Scientist: The target is an ArsC/Spx/MgsR family protein from Desulfobulbus.

Target sequence: MKATIRFFEKPNCTGNARQKAILLSAGHRLIIENLLAYPFTREELRSYFGALSVAQWFNGLAPRVKSGEIDIAAMGEEQALDVMLADPLLIRRPLMEVNGVQLVGFNIEELERIGVSCKESPRLHLLKGVDLEGCPGDAIGIQCDEPRTLPRLG

Starting minibinder: GEEEEEELDEMMEKLIDMIEEIFEKFEKAEEEDNEEAEEFLFRQLERLIRKLQAYIERAEEEEEREEHN

Folding the sequences together gives this model.
């Protein structure tokens, strides 16, 4: 099923580029938004997170989260929204909206469940190199724990 | 027409091939810690992704036009 997906990315993020390539190769259209510059209202941002716990709202690879400066296990909703609106790098990526459904993170099974097929072209098997054996397009688990999307130090 | 649609499909397949090659080269550059190559390859990747989306949009416009003729 072909869809138009609003995709909120961090510019120059290789992980987000892989996710875009997966979606485009399946024939979907993307409306690309810059997560770092998009003028979210507090209510709009909160709506993406739905029933997720506050800890699940955060980009676990963000330096402020990894260092413990931001204690995602102890943070309340209002505090989380305050810090995320001030520092969008803290927001778990990507945020997506398709057919009125809002998603946090990139999960192939969740996309398939809402009718967004990520059936890959035979030629995108190299995107499987993000260590998801048995399911070439299932990158969500790797992105959530993968340090390879960390900033390059030089 | 059918010839134009086949040409768009061929162009999109070539773009997908090029994107896969870029990711392959990017992973090698990352392993070699070659920051200069990574920056170049990323810019090429984004350009190809934009072209692929443009071709998808053209293919949809062409299909819609033929349905209304």
């Amino acid at each position: 099923m072909k869809a138009t997906i609003r995709f909120f990315e961090k510019p120059n993020c290789t992980g987000n580029a892989r996710q875009k390539a997966i979606l485009l190769s399946a024939g979907h259209r993307l409306i690309i938004e810059n997560l770092l510059a998009y003028p979210f209202t507090r209510e709009e941002l909160r709506s993406y997170f739905g029933a997720l716990s506050v800890a699940q709202w955060f980009n676990g690879l963000a330096p402020r989260v990894k260092s413990g400066e931001i204690d995602i296990a102890a943070m309340g909703e209002e505090q989380a929204l305050d810090v995320m609106l001030a520092d969008p790098l803290l927001i778990r990526r990507p945020l997506m909206e398709v057919n009125g459904v809002q998603l946090v993170g990139f999960n192939i099974e969740e996309l398939e469940r809402i009718g967004v097929s990520c059936k890959e072209s035979p030629r995108l098997h190299l995107l499987k190199g993000v260590d998801l054996e048995g399911c070439p397009g299932d990158a969500i688990g790797i992105q959530c724990d993968e340090p390879r999307t960390l900033p390059r130090l030089g | 027409g059918e010839e134009e649609e086949e040409e768009l499909d061929e162009m999109m397949e070539k773009l997908i091939d090029m994107i896969e090659e870029i990711f392959e080269k990017f992973e090698k550059a990352e392993e070699e810690d070659n920051e200069e190559a990574e920056e170049f390859l990323f810019r090429q990747l984004e350009r190809l992704i934009r072209k692929l989306q443009a071709y998808i949009e053209r293919a949809e416009e062409e299909e819609e036009r033929e349905e209304h003729n």

Colleague: All the structures and outcomes here are computed, and none has been checked by experiment.

Scientist: The first mutant is E20A/F42M, with one mutation in each binder helix. What do the old residues touch?

Colleague: The starting design can't be placed reliably, so their contacts are unknown. With the pair, computed binding goes up. A20 rests against target L126, and M42 against target N12 and T14. Small alanine and flexible methionine may let the helices settle, though neither can be credited alone. This becomes the best design so far.

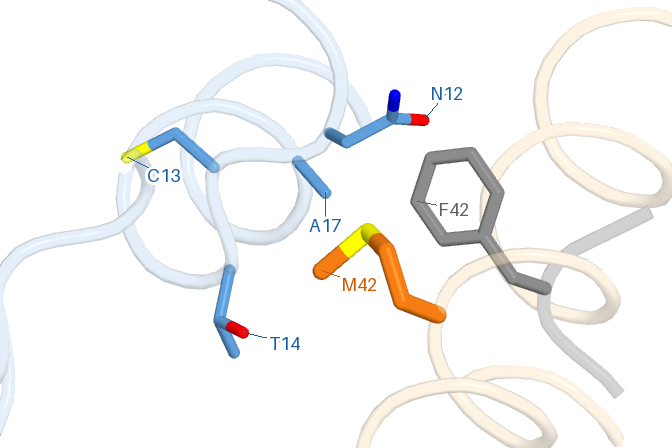
Close-up of F42M near target N12, C13, T14 and A17, with the old side chain gray, the new one orange and target residues blue. The close-ups each come from a single predicted structure, whose polar contacts are dashed; the text follows the consensus of the predictions, so the two can differ.

Scientist: What about adding E24L/E30K in the first helix?

Colleague: Binder E24 grazes target L126, and E30 lies against target R148. Computed binding drops sharply, and the pose becomes uncertain. A lysine beside that arginine could be repelled, but the leucine may contribute too.

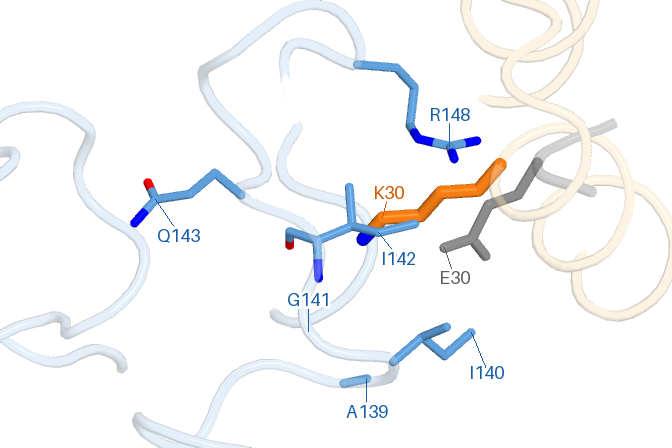
E30K laid onto the earlier design's pose, near target I140, I142, Q143 and R148.

Scientist: And E38V, in the second helix?

Colleague: E38 also leans on target R148. Computed binding goes down. Valine makes no lasting target contact, probably because it lacks the reach and negative charge that suit an arginine neighbor.

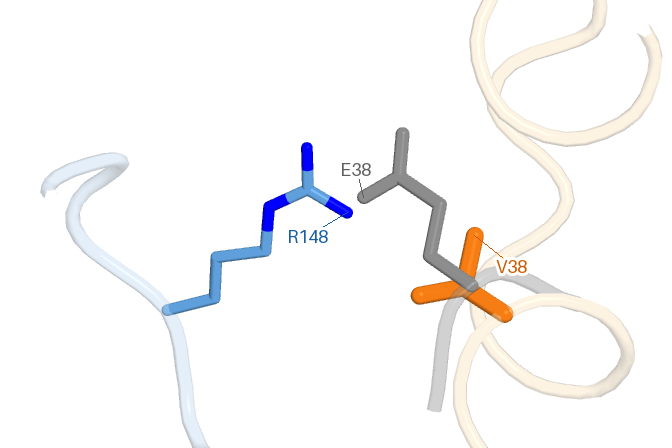
E38V beside target R148.

Scientist: What does A20K do, where the alanine meets target L126?

Colleague: It brings a large fall in computed binding, with no dependable pose. A long, charged side chain probably fits poorly against that leucine, which would also agree with the start's glutamate here.

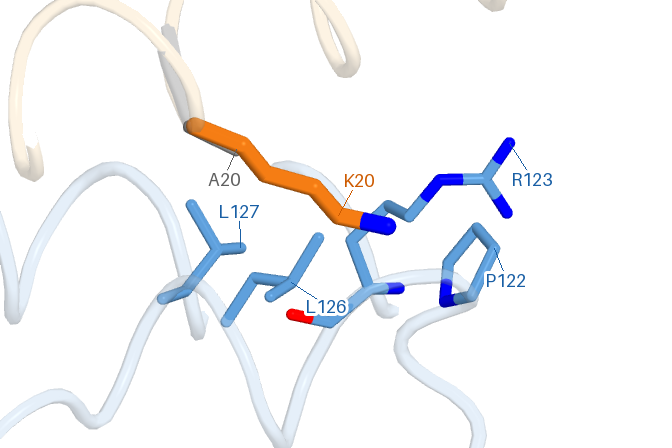
A20K laid onto the earlier design's pose, near target P122, R123, L126 and L127.

Scientist: How does E24M fare, given that glutamate's light contact with target L126?

Colleague: Computed binding is about the same. Methionine finds no consistent partner, the pose shifts, and binder A20 leaves L126. Neither contact seems essential in this design. E20A/F42M remains the best design so far.

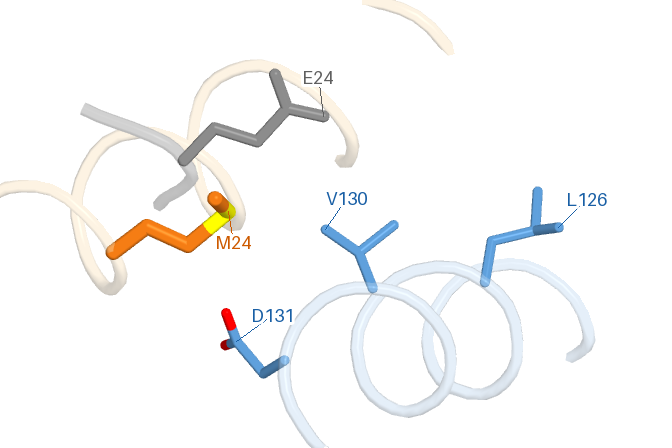
E24M near target L126, V130 and D131.

Scientist: Next is E4R/I56V. Where do those sit?

Colleague: E4, early in the first helix, has no regular target partner, while I56 in the second touches target L24. Computed binding goes up by a large margin. R4 stays out of contact, but V56 meets target L24, G27 and R29, and binder I16 gains target L127. The smaller valine may let the helix sit closer, although an indirect effect of R4 can't be excluded. Both mutations carry forward.

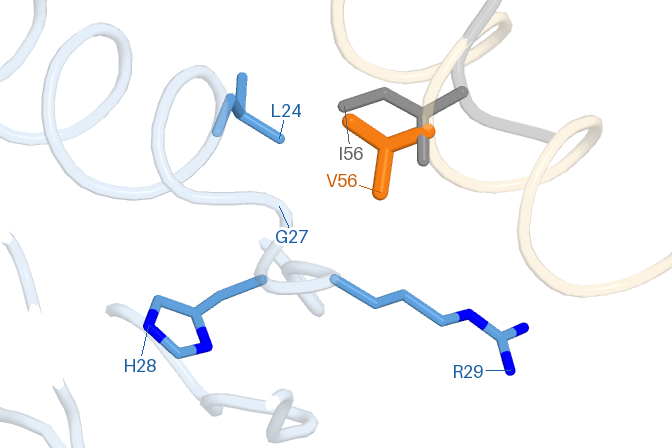
I56V with target L24, G27, H28 and R29.

Scientist: On that background, what happens with E31G/Q53I?

Colleague: Binder E31 has no stable target contact. Q53 lies against target L24 and hydrogen-bonds to the backbone of target L30. The mutant's computed binding is far lower. I53 keeps L24 but cannot make that hydrogen bond. Binder E46 loses its salt bridge to target K20, along with its unfavorable closeness to target E9. Binder I49 moves from target A17 to A21, and E60 meets target R29. The lost polar anchors may explain the fall, though glycine could also loosen the first helix.

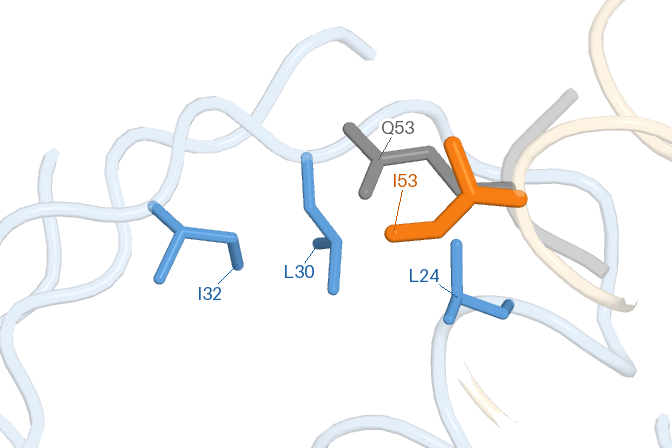
Q53I with target L24, L30 and I32.

Scientist: I16L keeps the size and changes the branching. What does it do?

Colleague: I16, in the first helix, nestles among target S25, R123 and L127. Computed binding declines. Leucine retains only S25, and the salt bridge from binder E27 to target R18 disappears. Isoleucine's shape appears to fill this spot better.

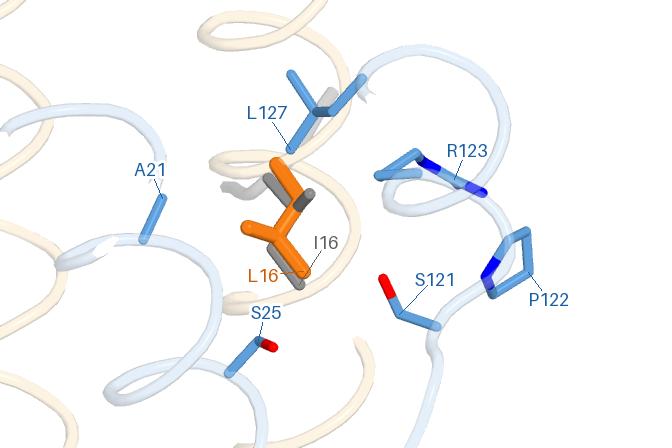
I16L near target A21, S25, R123 and L127.

Scientist: And F23Y/L45I, with a mutation in each helix?

Colleague: Binder F23 covers target A17, R18 and L127, and L45 also touches A17. Computed binding falls steeply, leaving no trustworthy pose. A buried hydroxyl or altered branching could disturb the close fit around A17, but the pair doesn't tell us which.

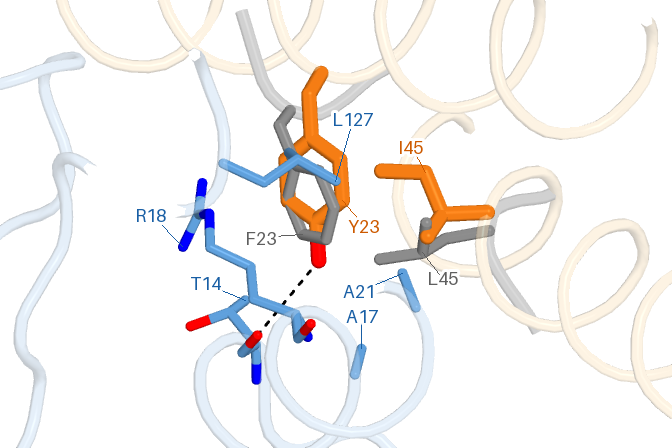
F23Y/L45I with target T14, A17, R18, A21 and L127.

Scientist: What about A20K/F23S?

Colleague: A20 sits against target L126, next to the patch that F23 covers. Computed binding goes down heavily, and the binder can't be placed with confidence. Serine would give up the ring's nonpolar surface, but A20K alone had this effect earlier, so the serine's share is unknown.

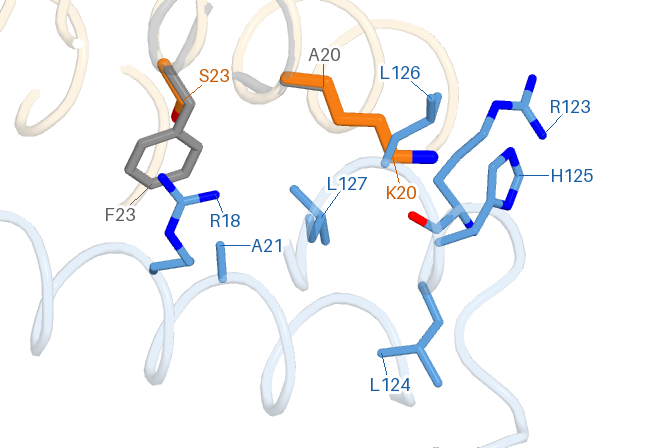
A20K/F23S laid onto the earlier design's pose, near target R18, A21, R123, L126 and L127.

Scientist: Then there is E27D/L52Y.

Colleague: Binder E27 forms the salt bridge with target R18, and L52 in the second helix presses against target L24. The result is a large loss of computed binding and an unsettled pose. Aspartate may be too short, or tyrosine too bulky, and their effects can't be separated here.

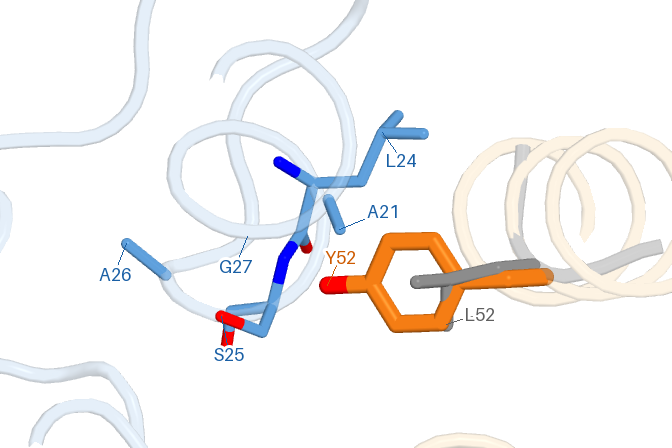
L52Y laid onto the earlier design's pose, near target A21, L24, S25 and G27.

Scientist: What does L52I alone do at that contact with target L24?

Colleague: Computed binding drops a long way, again without a reliable pose. Size and hydrophobicity are preserved, so the position seems to need leucine's shape. Isoleucine branches next to the backbone, which may spoil either the helix or the fit.

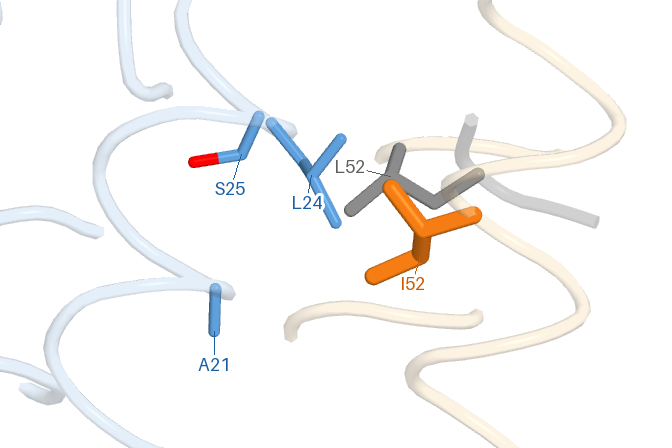
L52I with target A21, L24 and S25.

Scientist: How about M12L/M42H?

Colleague: Binder M12 skims target L24, and M42 lies along target N12 and T14. This lowers computed binding. L12 reaches target P122, while H42 keeps both neighbors and adds a hydrogen bond to the N12 backbone. Binder I49 trades target A17 for A21. The new contacts don't explain the decline, but they show that an extra hydrogen bond need not improve a design.

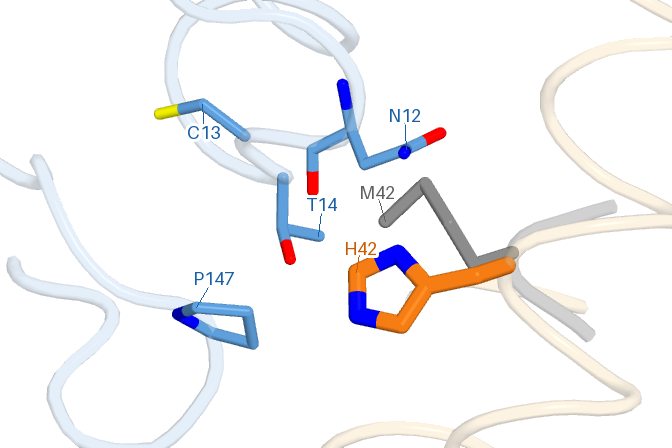
M42H with target N12, C13, T14 and P147.

Scientist: E27R reverses the charge in the salt bridge with target R18. What follows?

Colleague: Computed binding hardly changes. R27 brushes target D131, and binder E13 gains contact with target R123. Either these compensate or the bridge contributes little. The best design so far keeps E27.

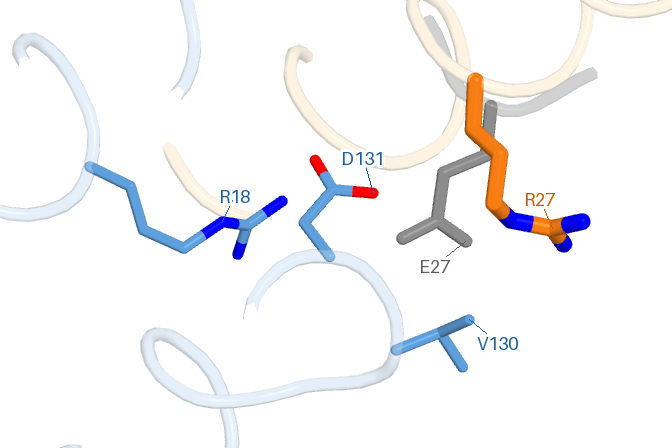
E27R near target R18, V130 and D131.

Scientist: And V56E, where valine touches target L24, G27 and R29?

Colleague: Computed binding goes down sharply. Glutamate keeps only G27. Binder E46 moves away from both target K20 and E9, and a new salt bridge from binder D33 to target R148 doesn't make up the loss. Despite the nearby arginine, this site seems to prefer a compact nonpolar group.

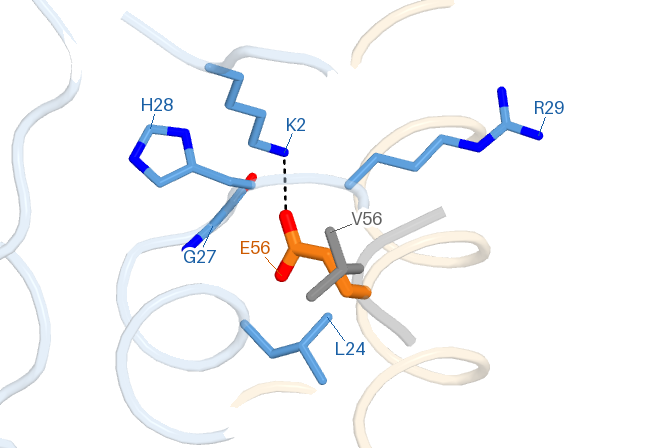
V56E with target K2, L24, G27, H28 and R29.

Scientist: What does E60N do, one turn further along that helix?

Colleague: E60 only just reaches target R29. With asparagine, computed binding goes up. N60 lies against R29, and binder E64 gains a salt bridge to it. The shorter, neutral side chain may help the arginine settle where E64 can pair with it. The best design so far now includes N60.

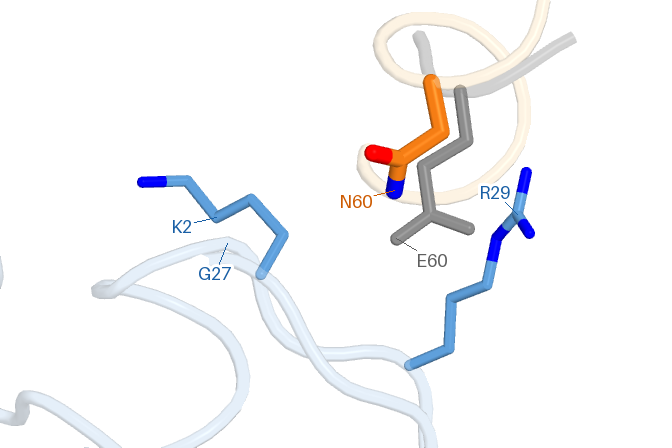
E60N near target K2, G27 and R29.

Scientist: What about E35H/A59E, both in the second helix?

Colleague: Neither old residue has a persistent target contact. Computed binding holds roughly level. H35 remains unengaged and E59 just grazes target K2, as might be expected at the rim of an interface. They aren't kept.

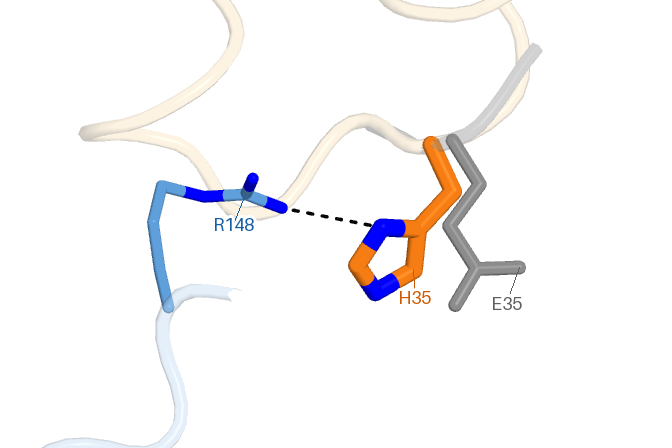
E35H near target R148.

Scientist: And I16L/F26H?

Colleague: I16 touches target S25, R123 and L127, and binder F26 rests on target T14. Computed binding stays about where it was. H26 keeps T14, while L16 again retains only S25 and binder E27 loses its bridge to target R18. Those losses accompanied a decline before, and the contacts don't explain the difference. Either H26 or the N60 background could offset them. This pair isn't kept either.

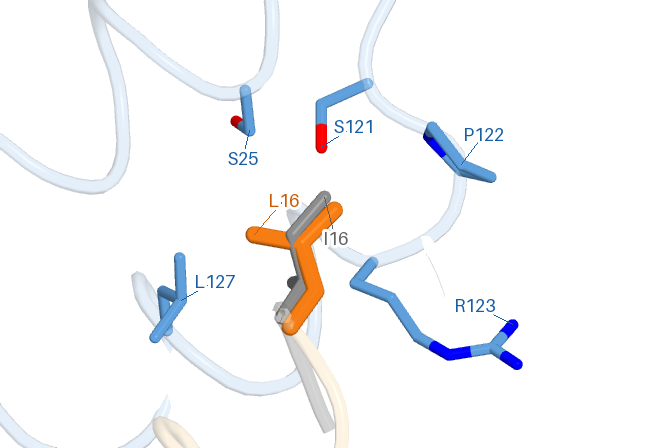
I16L with target S25, S121, P122, R123 and L127.

Scientist: Which design comes out best overall?

Colleague: The one carrying E4R/E20A/F42M/I56V/E60N. Its computed binding is far above the start's, and its interface is predicted with confidence.

Final sequence: GEEREEELDEMMEKLIDMIAEIFEKFEKAEEEDNEEAEEFLMRQLERLIRKLQAYVERANEEEEREEHN

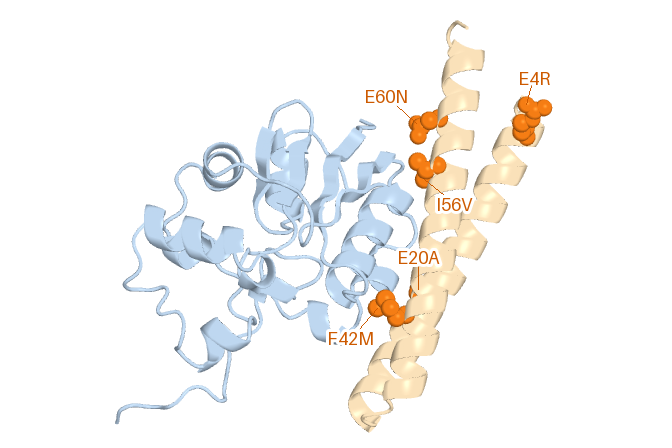
The whole final complex, with the target pale blue, the binder pale orange and side chains that differ from the start as orange spheres.

Scientist: So what does this target want from a binder?

Colleague: The predictions favor two helices laying closely fitted nonpolar side chains over the target's stretch from A17 to S25 and its L126 and L127. On the binder, that means a small residue at 20, leucine at 52 and compact valine at 56, with isoleucine the safer choice at 16. F23, M42, L45 and I49 complete that surface, though their individual roles are less certain.

Around it, the modelled interface uses polar partners. Binder Q53 hydrogen-bonds to the target's L30 backbone, and acidic residues pair with the target's basic ones: E13 and D17 with R123, E46 with K20, and E57 and E64 with R29, where neutral N60 is preferred to another glutamate. Binder E27's bridge to R18 appears replaceable, and positions 35 and 59 look tolerant.

The predictions argue against lysine at 20, glutamate at 56 and, in the early design, valine in place of E38. They also caution against treating leucine and isoleucine as interchangeable, because shape seems to matter here as much as hydrophobicity.